The surface of bacterial small ribosomal subunit protein bS20 covered by this binder is built from helices. Its centre is a patch of leucine, proline and glycine residues, bordered by both acidic and basic side chains. The binder is a nanobody of 123 residues, and numbering runs sequentially along each chain rather than by an antibody scheme.

Target sequence: MANHRSAEKRDRQSIKRRERNRSRVSRLRTQIKKLRAAVEAGEQDKAREMLPGTLGLIDRTAQKGAIHANAAARRKSRLTKLVQGAQG

Starting design: DVQLVESGGGLVQPGGSLRLSCAASGRTSSVAAYGWFRQAPGKEREFIGAIRWSDGKAYYALSEKGRFTISRDNSKNTLYLQMNSLRPEDTAVYYCAAIVITPSNPDGEYRYWGQGTLVTVSS

Folding the sequences together gives this model.
Amino acid sequence: MANHRSAEKRDRQSIKRRERNRSRVSRLRTQIKKLRAAVEAGEQDKAREMLPGTLGLIDRTAQKGAIHANAAARRKSRLTKLVQGAQG
Amino acid sequence: DVQLVESGGGLVQPGGSLRLSCAASGRTSSVAAYGWFRQAPGKEREFIGAIRWSDGKAYYALSEKGRFTISRDNSKNTLYLQMNSLRPEDTAVYYCAAIVITPSNPDGEYRYWGQGTLVTVSS
Repeated sequence: MANHRSAEKRDRQSIKRRERNRSRVSRLRTQIKKLRAAVEAGEQDKAREMLPGTLGLIDRTAQKGAIHANAAARRKSRLTKLVQGAQG
Repeated sequence: DVQLVESGGGLVQPGGSLRLSCAASGRTSSVAAYGWFRQAPGKEREFIGAIRWSDGKAYYALSEKGRFTISRDNSKNTLYLQMNSLRPEDTAVYYCAAIVITPSNPDGEYRYWGQGTLVTVSS
């Protein structure tokens, strides 16, 4: 059986990982909100400039395990449609 | 650090074509995307388009209207901008830039920039 010391170490690491993941998701939400706001304001070139960075942030957030791969794929697809579908 | 060097600029007549290159070196494994920008005299820097490194998909500014194509050579860490049907208003210094996403810099902004290459379109 794992000793008491090993279980405590795993608990501390799990707590830190959850906190980092919540922070990563919060930063991603903030970036997505900025991108959506640019689209809503009609700033289409600004939104297109922001899109590759926002997609990269989604990728990194999924790579770190803070969101599931399926959720990342859906968010990337929806944001790409939103920004590129807003073209005139 | 990522180092970017643009090349291929020069003088071209209206209606002509030009291909710009951007060679990337350094910590390129951390690059999520590369972009092309330009700045005409007396104007603010303008986004042209970008390419995601992971899948090679390109994204263009709406104003570009299909005259410019972004591509890459993954084996050479080189980004290209093919410019067709050039007009005098395309005269500018053209820059490439890179988005590096790290734990300390998670915002997905263009942090590294080349020195630029001048394109002059003149009859």

Structures and effects on binding alike are computed, not measured, and reflect how a predictive model judges the interface. At the start, the binder's framework meets target R48 and E49, CDR2 covers target L51, P52 and L55, and CDR3 reaches target R27, G53, G56, L57 and R60. Each trial applies one or more swaps to the parent, the best design so far. Residues belong to the binder unless marked as the target's.

Carrying I99V, P106M and Y110H, the complex in the first trial is predicted to be far less stable than the parent. In the parent's CDR3, I99 rests on target G53, P106 lies against target R27, and Y110 grazes target E49 and P52. The variant cannot be placed reliably on the target, so the loss cannot be traced to one contact or swap.

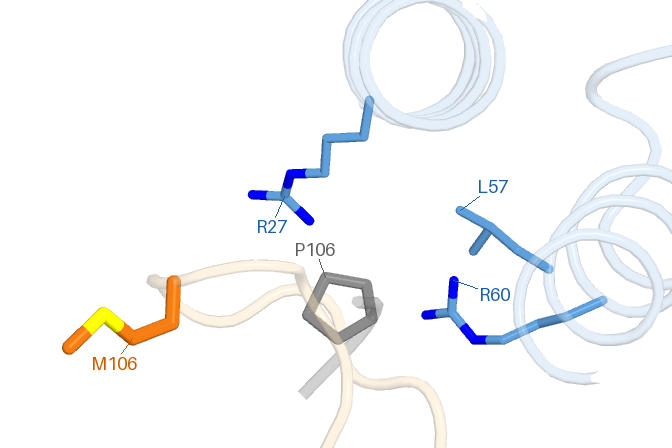
P106M near target R27, L57 and R60, with the variant overlaid on the parent's pose, the old side chain gray, the new one orange and target residues blue. The close-ups each come from a single predicted structure, whose polar contacts are dashed; only those that persist from model to model count as bonds in the text.

Provided T102S is present, as in trial 2, the binder's hold is expected to tighten. Neither threonine nor serine at this CDR3 position keeps a steady contact with the target, so contacts do not explain the gain. Removing the branching methyl group may let the loop settle more easily. T102S is carried forward.

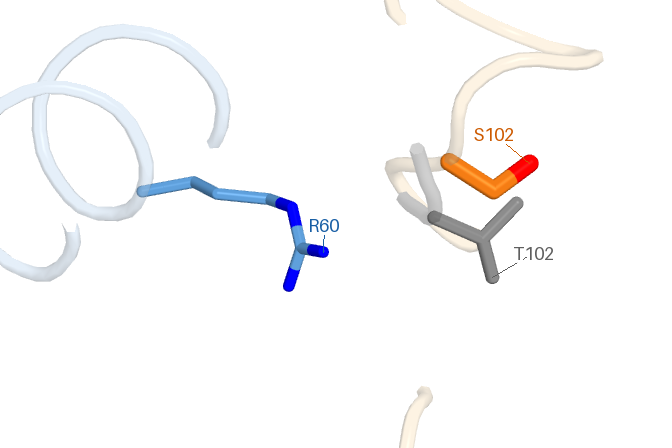
T102S beside target R60.

Once A32V, D107E and Y110P are introduced in trial 3, the binder is predicted to bind far more loosely. In the parent, A32 of CDR1 sits against target G56, and D107 of CDR3 has a backbone hydrogen bond with target Q31. No dependable arrangement emerges for the variant. Proline at 110 may distort the loop, but its effect is not isolated.

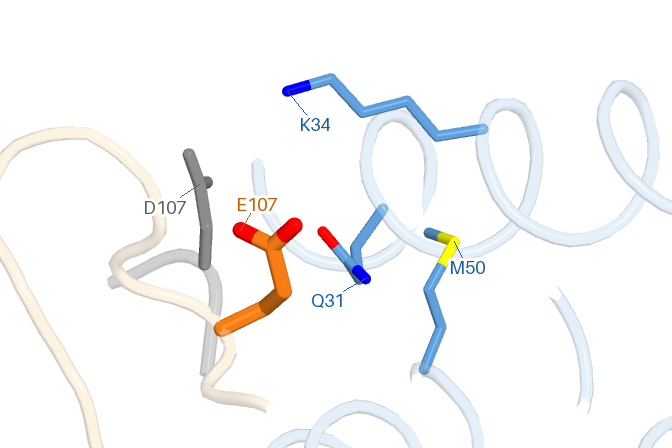
D107E with target Q31, K34 and M50.

Trial 4 combines A32H, A50V and Y110H, and the predicted outcome is a large loss of affinity. The parent's A32 and A50 fit against target G56 and P52 respectively, while Y110 has no lasting contact. Larger side chains could crowd those sites, although the variant's position is too uncertain to show this.

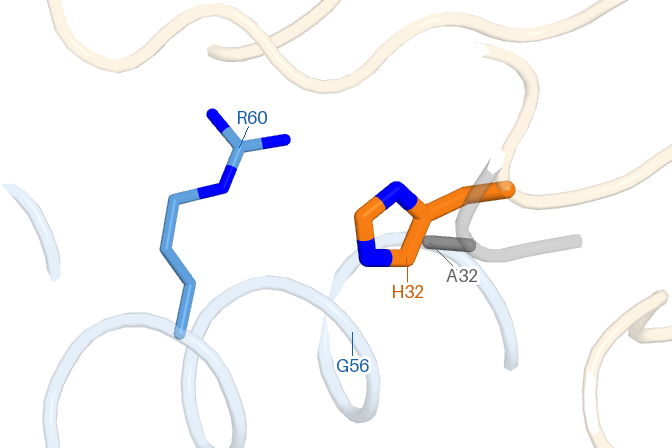
A32H with target G56 and R60.

With A32D alone in trial 5, the modelled complex appears less stable than the parent. Where alanine meets only target G56, aspartate lies against target G53, G56 and L57, hydrogen bonds to that leucine's backbone and forms a salt bridge with target R60. Meanwhile, D107 loses its bond to target Q31. That loss, or the cost of partly burying a charge, may outweigh the added contacts, and the parent stays.

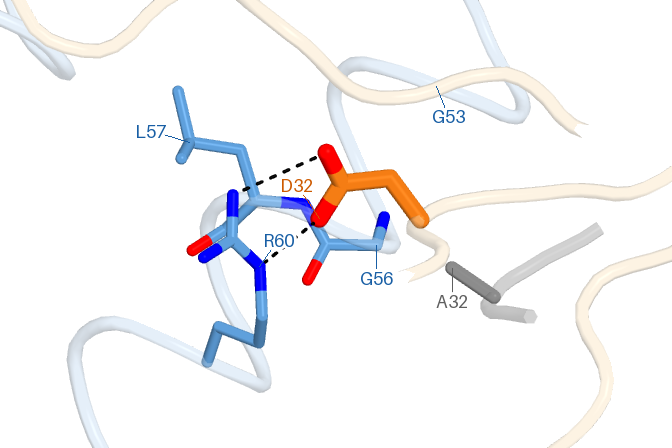
A32D among target G53, G56, L57 and R60.

When A32D comes with Y59F and G108P in trial 6, the hold is predicted to tighten. D32 now makes only the salt bridge with target R60. In CDR2, F59 keeps the ring's contacts with target L51, P52 and L55 and adds target Q84. In CDR3, P108 settles against target Q31, G53 and L57, where glycine has no steady partner, and its ring may also stiffen the loop. Backbone hydrogen bonds appear from S30 to target R60 and from L62 to target D45, while that of D107 disappears. All three swaps pass into the parent, with the credit undivided.

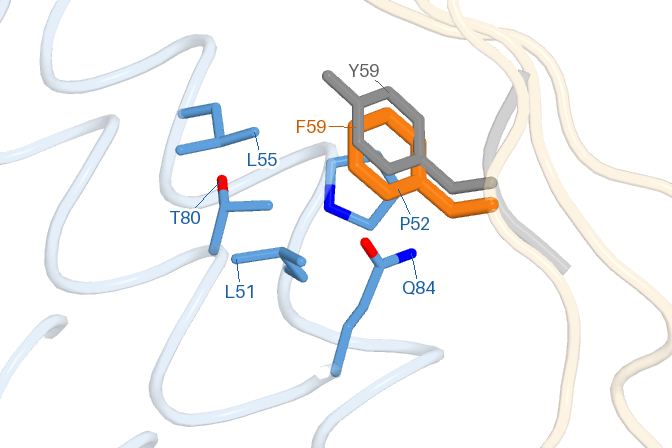
Y59F with target L51, P52, L55 and Q84.

After I101M in trial 7, the binder is expected to bind much as before. Methionine covers target G56, L57 and R60 as isoleucine does, though without the backbone hydrogen bond to that arginine. One nonpolar side chain apparently substitutes for the other, and the parent keeps I101.

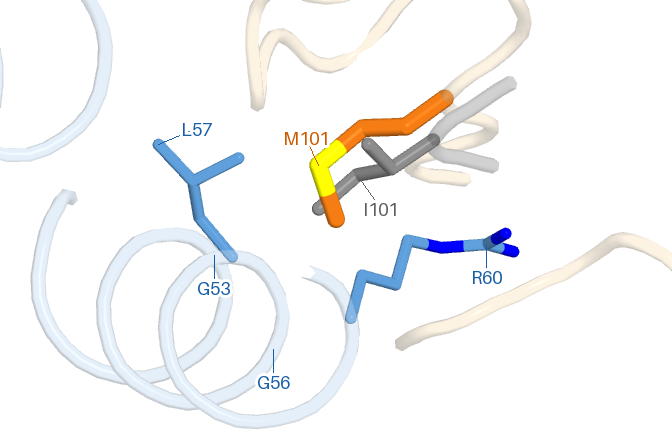
I101M with target G56, L57 and R60.

Trial 8 makes the single swap D32L, for which the prediction is a large drop in affinity. Leucine cannot form the salt bridge with target R60, and the binder adopts a different pose, with L32 against target A41 and E43. In this parent, the charge pair probably helps to orient the binder. D32 stays.

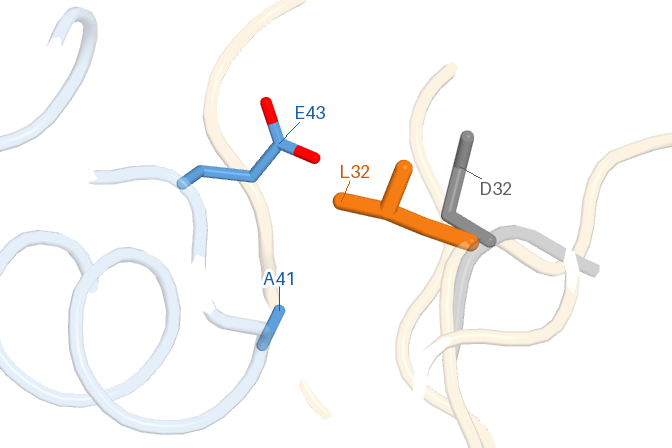
D32L near target A41 and E43, with the old binder overlaid on the new pose.

Bearing I99S, I101T and P108Y in trial 9, the computed complex appears far less stable than the parent. The swaps make I99, which skims target G53, and I101, which covers target G56, L57 and R60, smaller and more polar. They also replace the compact proline with a bulky ring. The variant has no trustworthy pose to show which change matters.

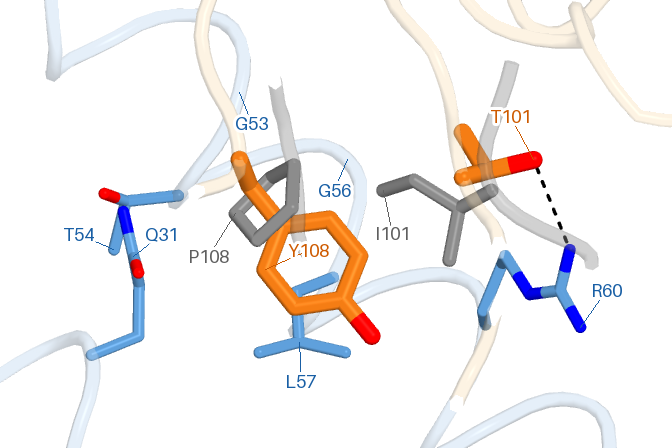
P108Y and I101T with target Q31, G53, L57 and R60.

If P108G restores the original glycine, as in trial 10, the hold is predicted to loosen greatly. Proline's packing against target Q31, G53 and L57 dwindles to a faint touch on the glutamine, and P106 loses target R27. This reversal isolates P108 as important, probably for both its nonpolar surface and its restraint of the neighbouring loop.

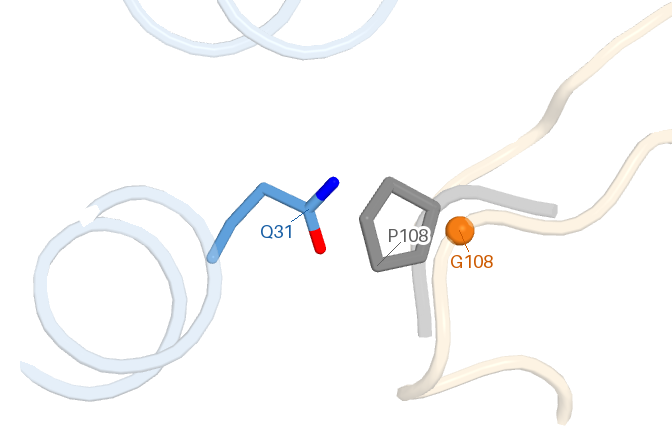
P108G near target Q31, with the old binder overlaid on the new pose.

Once D32L, F59Y and Y110H are in place in trial 11, the binder is expected to bind much more weakly. Leucine removes the charge that pairs with target R60, tyrosine adds a hydroxyl to the ring over target L51, P52 and L55, and histidine replaces a marginal contact. The variant's placement is unresolved. D32L is damaging alone and could suffice to explain the result.

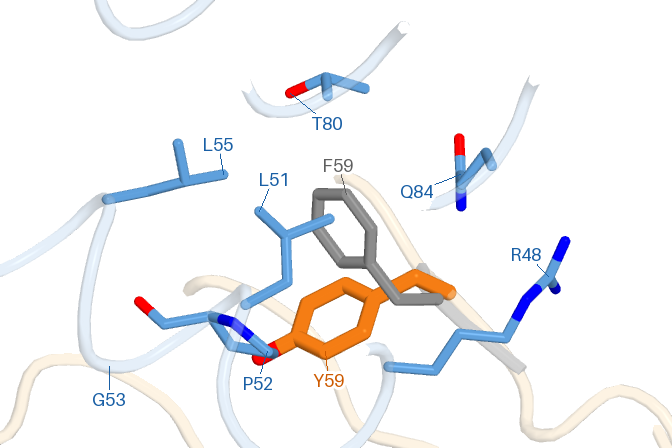
F59Y near target L51, P52, L55 and Q84, with the variant overlaid on the parent's pose.

For D32I, A50W and R52E in trial 12, the computed outcome is a large loss of affinity. I32 touches target G56 but cannot pair with target R60. W50 spreads over target L51, P52 and L55 and hydrogen bonds to the backbone of target R48, while E52 exchanges arginine's salt bridge with target D59 for one with target K76. Although I99 gains target P52, F59 loses target L51 and P52, and S30 loses its bond to target R60. The tryptophan may be displacing useful packing, though no swap is isolated.

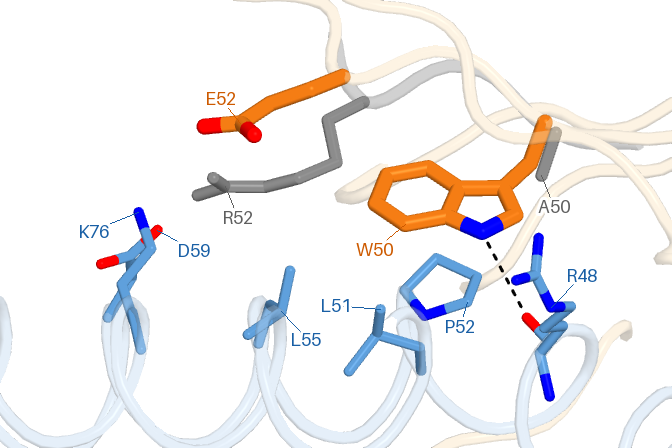
R52E and A50W with target R48, P52, L55, D59 and K76.

Carrying only P108Y in trial 13, the complex is predicted to be far less stable than the parent. Proline's fit against target Q31, G53 and L57 gives way to a binder with no reliable placement. Since glycine also fares badly, the site seems to need proline's shape or backbone restraint. This swap could by itself account for trial 9.

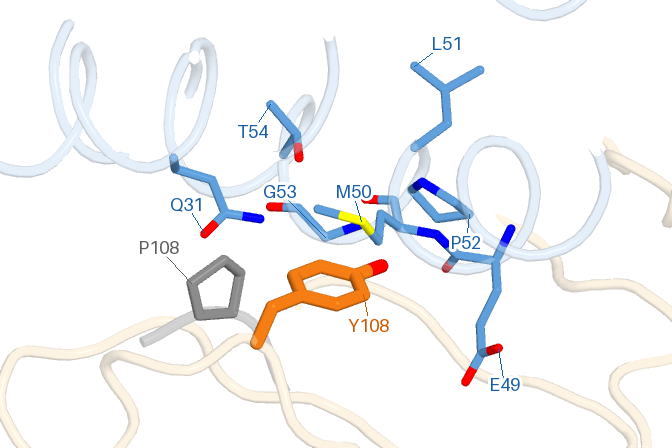
P108Y near target Q31, G53 and T54, with the variant overlaid on the parent's pose.

Provided R52L, W53G and F59Y are present, as in trial 14, the modelled hold tightens. L52 retains arginine's packing on target P52 and L55, giving up the salt bridge with target D59 but removing a positive charge near target K76. Position 53 has no steady contact before or after, and Y59 keeps the central patch without target Q84. Nearby, S54 now touches and hydrogen bonds to target D59, and D55 pairs with target K76. Relief of repulsion and a more flexible CDR2 may together allow this, outweighing the contacts lost by F37, L62 and I101 with target E49, D45 and G56 respectively. All three swaps are carried forward.

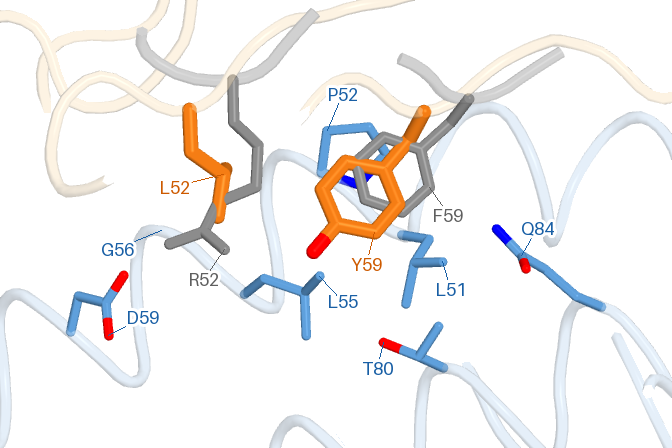
F59Y and R52L with target L51, P52, L55 and D59.

With I101E introduced in trial 15, the binder is predicted to bind about as before. Glutamate trades packing on target L57 for salt bridges with target R24 and R60. S29, D32 and A33 also gain contacts with target R60, G56 and P52 respectively. The new charge pairs may only repay the cost of shedding water and losing nonpolar contact, and the parent is unchanged.

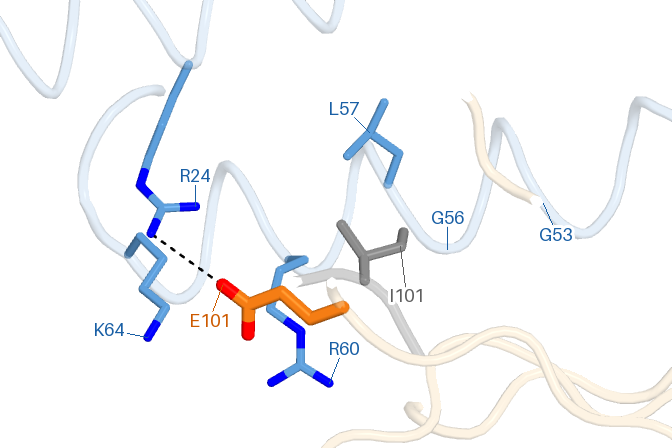
I101E with target R24, L57 and R60.

Trial 16 brings G53S, A58T and S104D, and the predicted outcome is essentially no change in affinity. None of these loop positions engages the target steadily in either design, which probably explains their tolerance. Elsewhere, F37 regains target E49 and L52 loses target P52. The swaps are not kept.

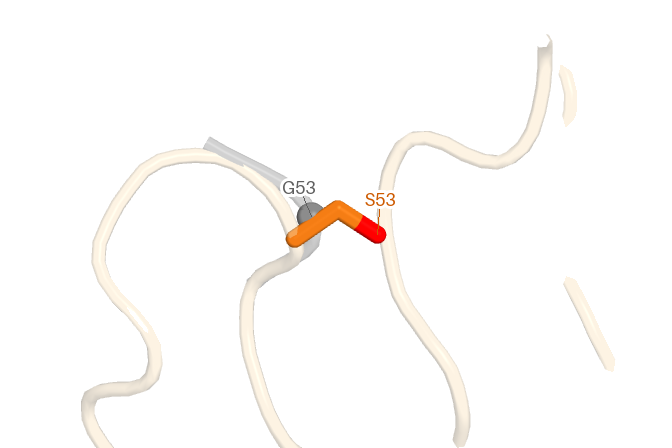
G53S, with no target residue close enough to be drawn.

Carrying I101A in trial 17, the modelled complex appears about as stable as the parent. Alanine touches target R60 instead of target L57, S29 gains a backbone hydrogen bond with target R60, and D32 settles against target G56 and R60. These adjustments may compensate for the smaller side chain, and the parent retains I101.

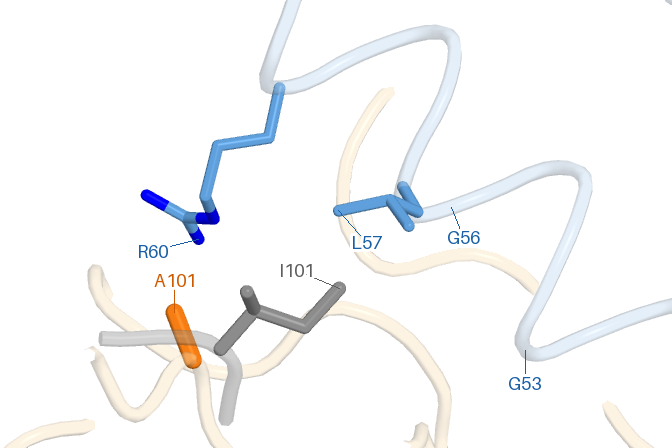
I101A with target G56, L57 and R60.

The best design overall is that of trial 14, which differs from the start by A32D, R52L, W53G, T102S and G108P. Its interface is predicted with confidence and is computed to be far better than the starting one.

Final design: DVQLVESGGGLVQPGGSLRLSCAASGRTSSVDAYGWFRQAPGKEREFIGAILGSDGKAYYALSEKGRFTISRDNSKNTLYLQMNSLRPEDTAVYYCAAIVISPSNPDPEYRYWGQGTLVTVSS

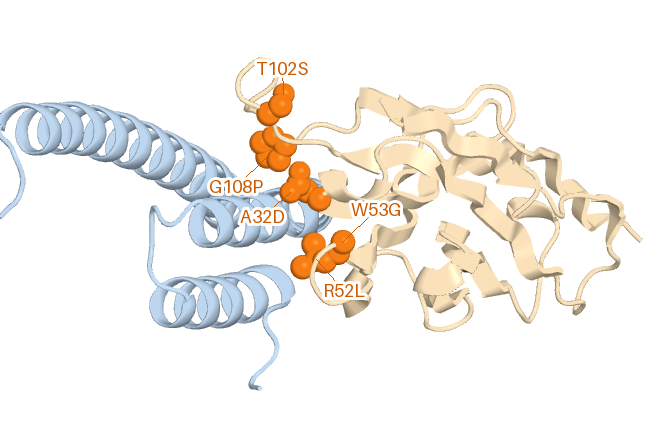
The whole final complex, with the target pale blue, the binder pale orange and the side chains that differ from the start as orange spheres.

Against bS20, the predictions favor nonpolar cover of the central patch with matched polar groups at its edges. A50, L52 and an aromatic ring at 59, either tyrosine or phenylalanine, together cover target L51, P52 and L55, while framework F47, Y60 and L62 hold target R48. In CDR3, the clearest preference is for proline at 108, against target Q31 and G53, with P106 resting on target R27. At the edges, the favored design pairs S54 with target D59, D55 with target K76 and D32 with target R60. That last pairing depends on context, since aspartate loses to alanine when introduced alone but far outperforms leucine in a design containing P108. Serine is preferred to threonine at 102, and position 101 accepts small, long or acidic side chains without gain.

The predictions argue against glycine or tyrosine at 108 and leucine at 32. Other nonpolar replacements at 32, larger residues at 50, and changes to I99 or Y110 also call for caution, although they occur only within combinations that fare poorly. Added contacts alone do not ensure better predicted binding, particularly when established ones are lost in exchange.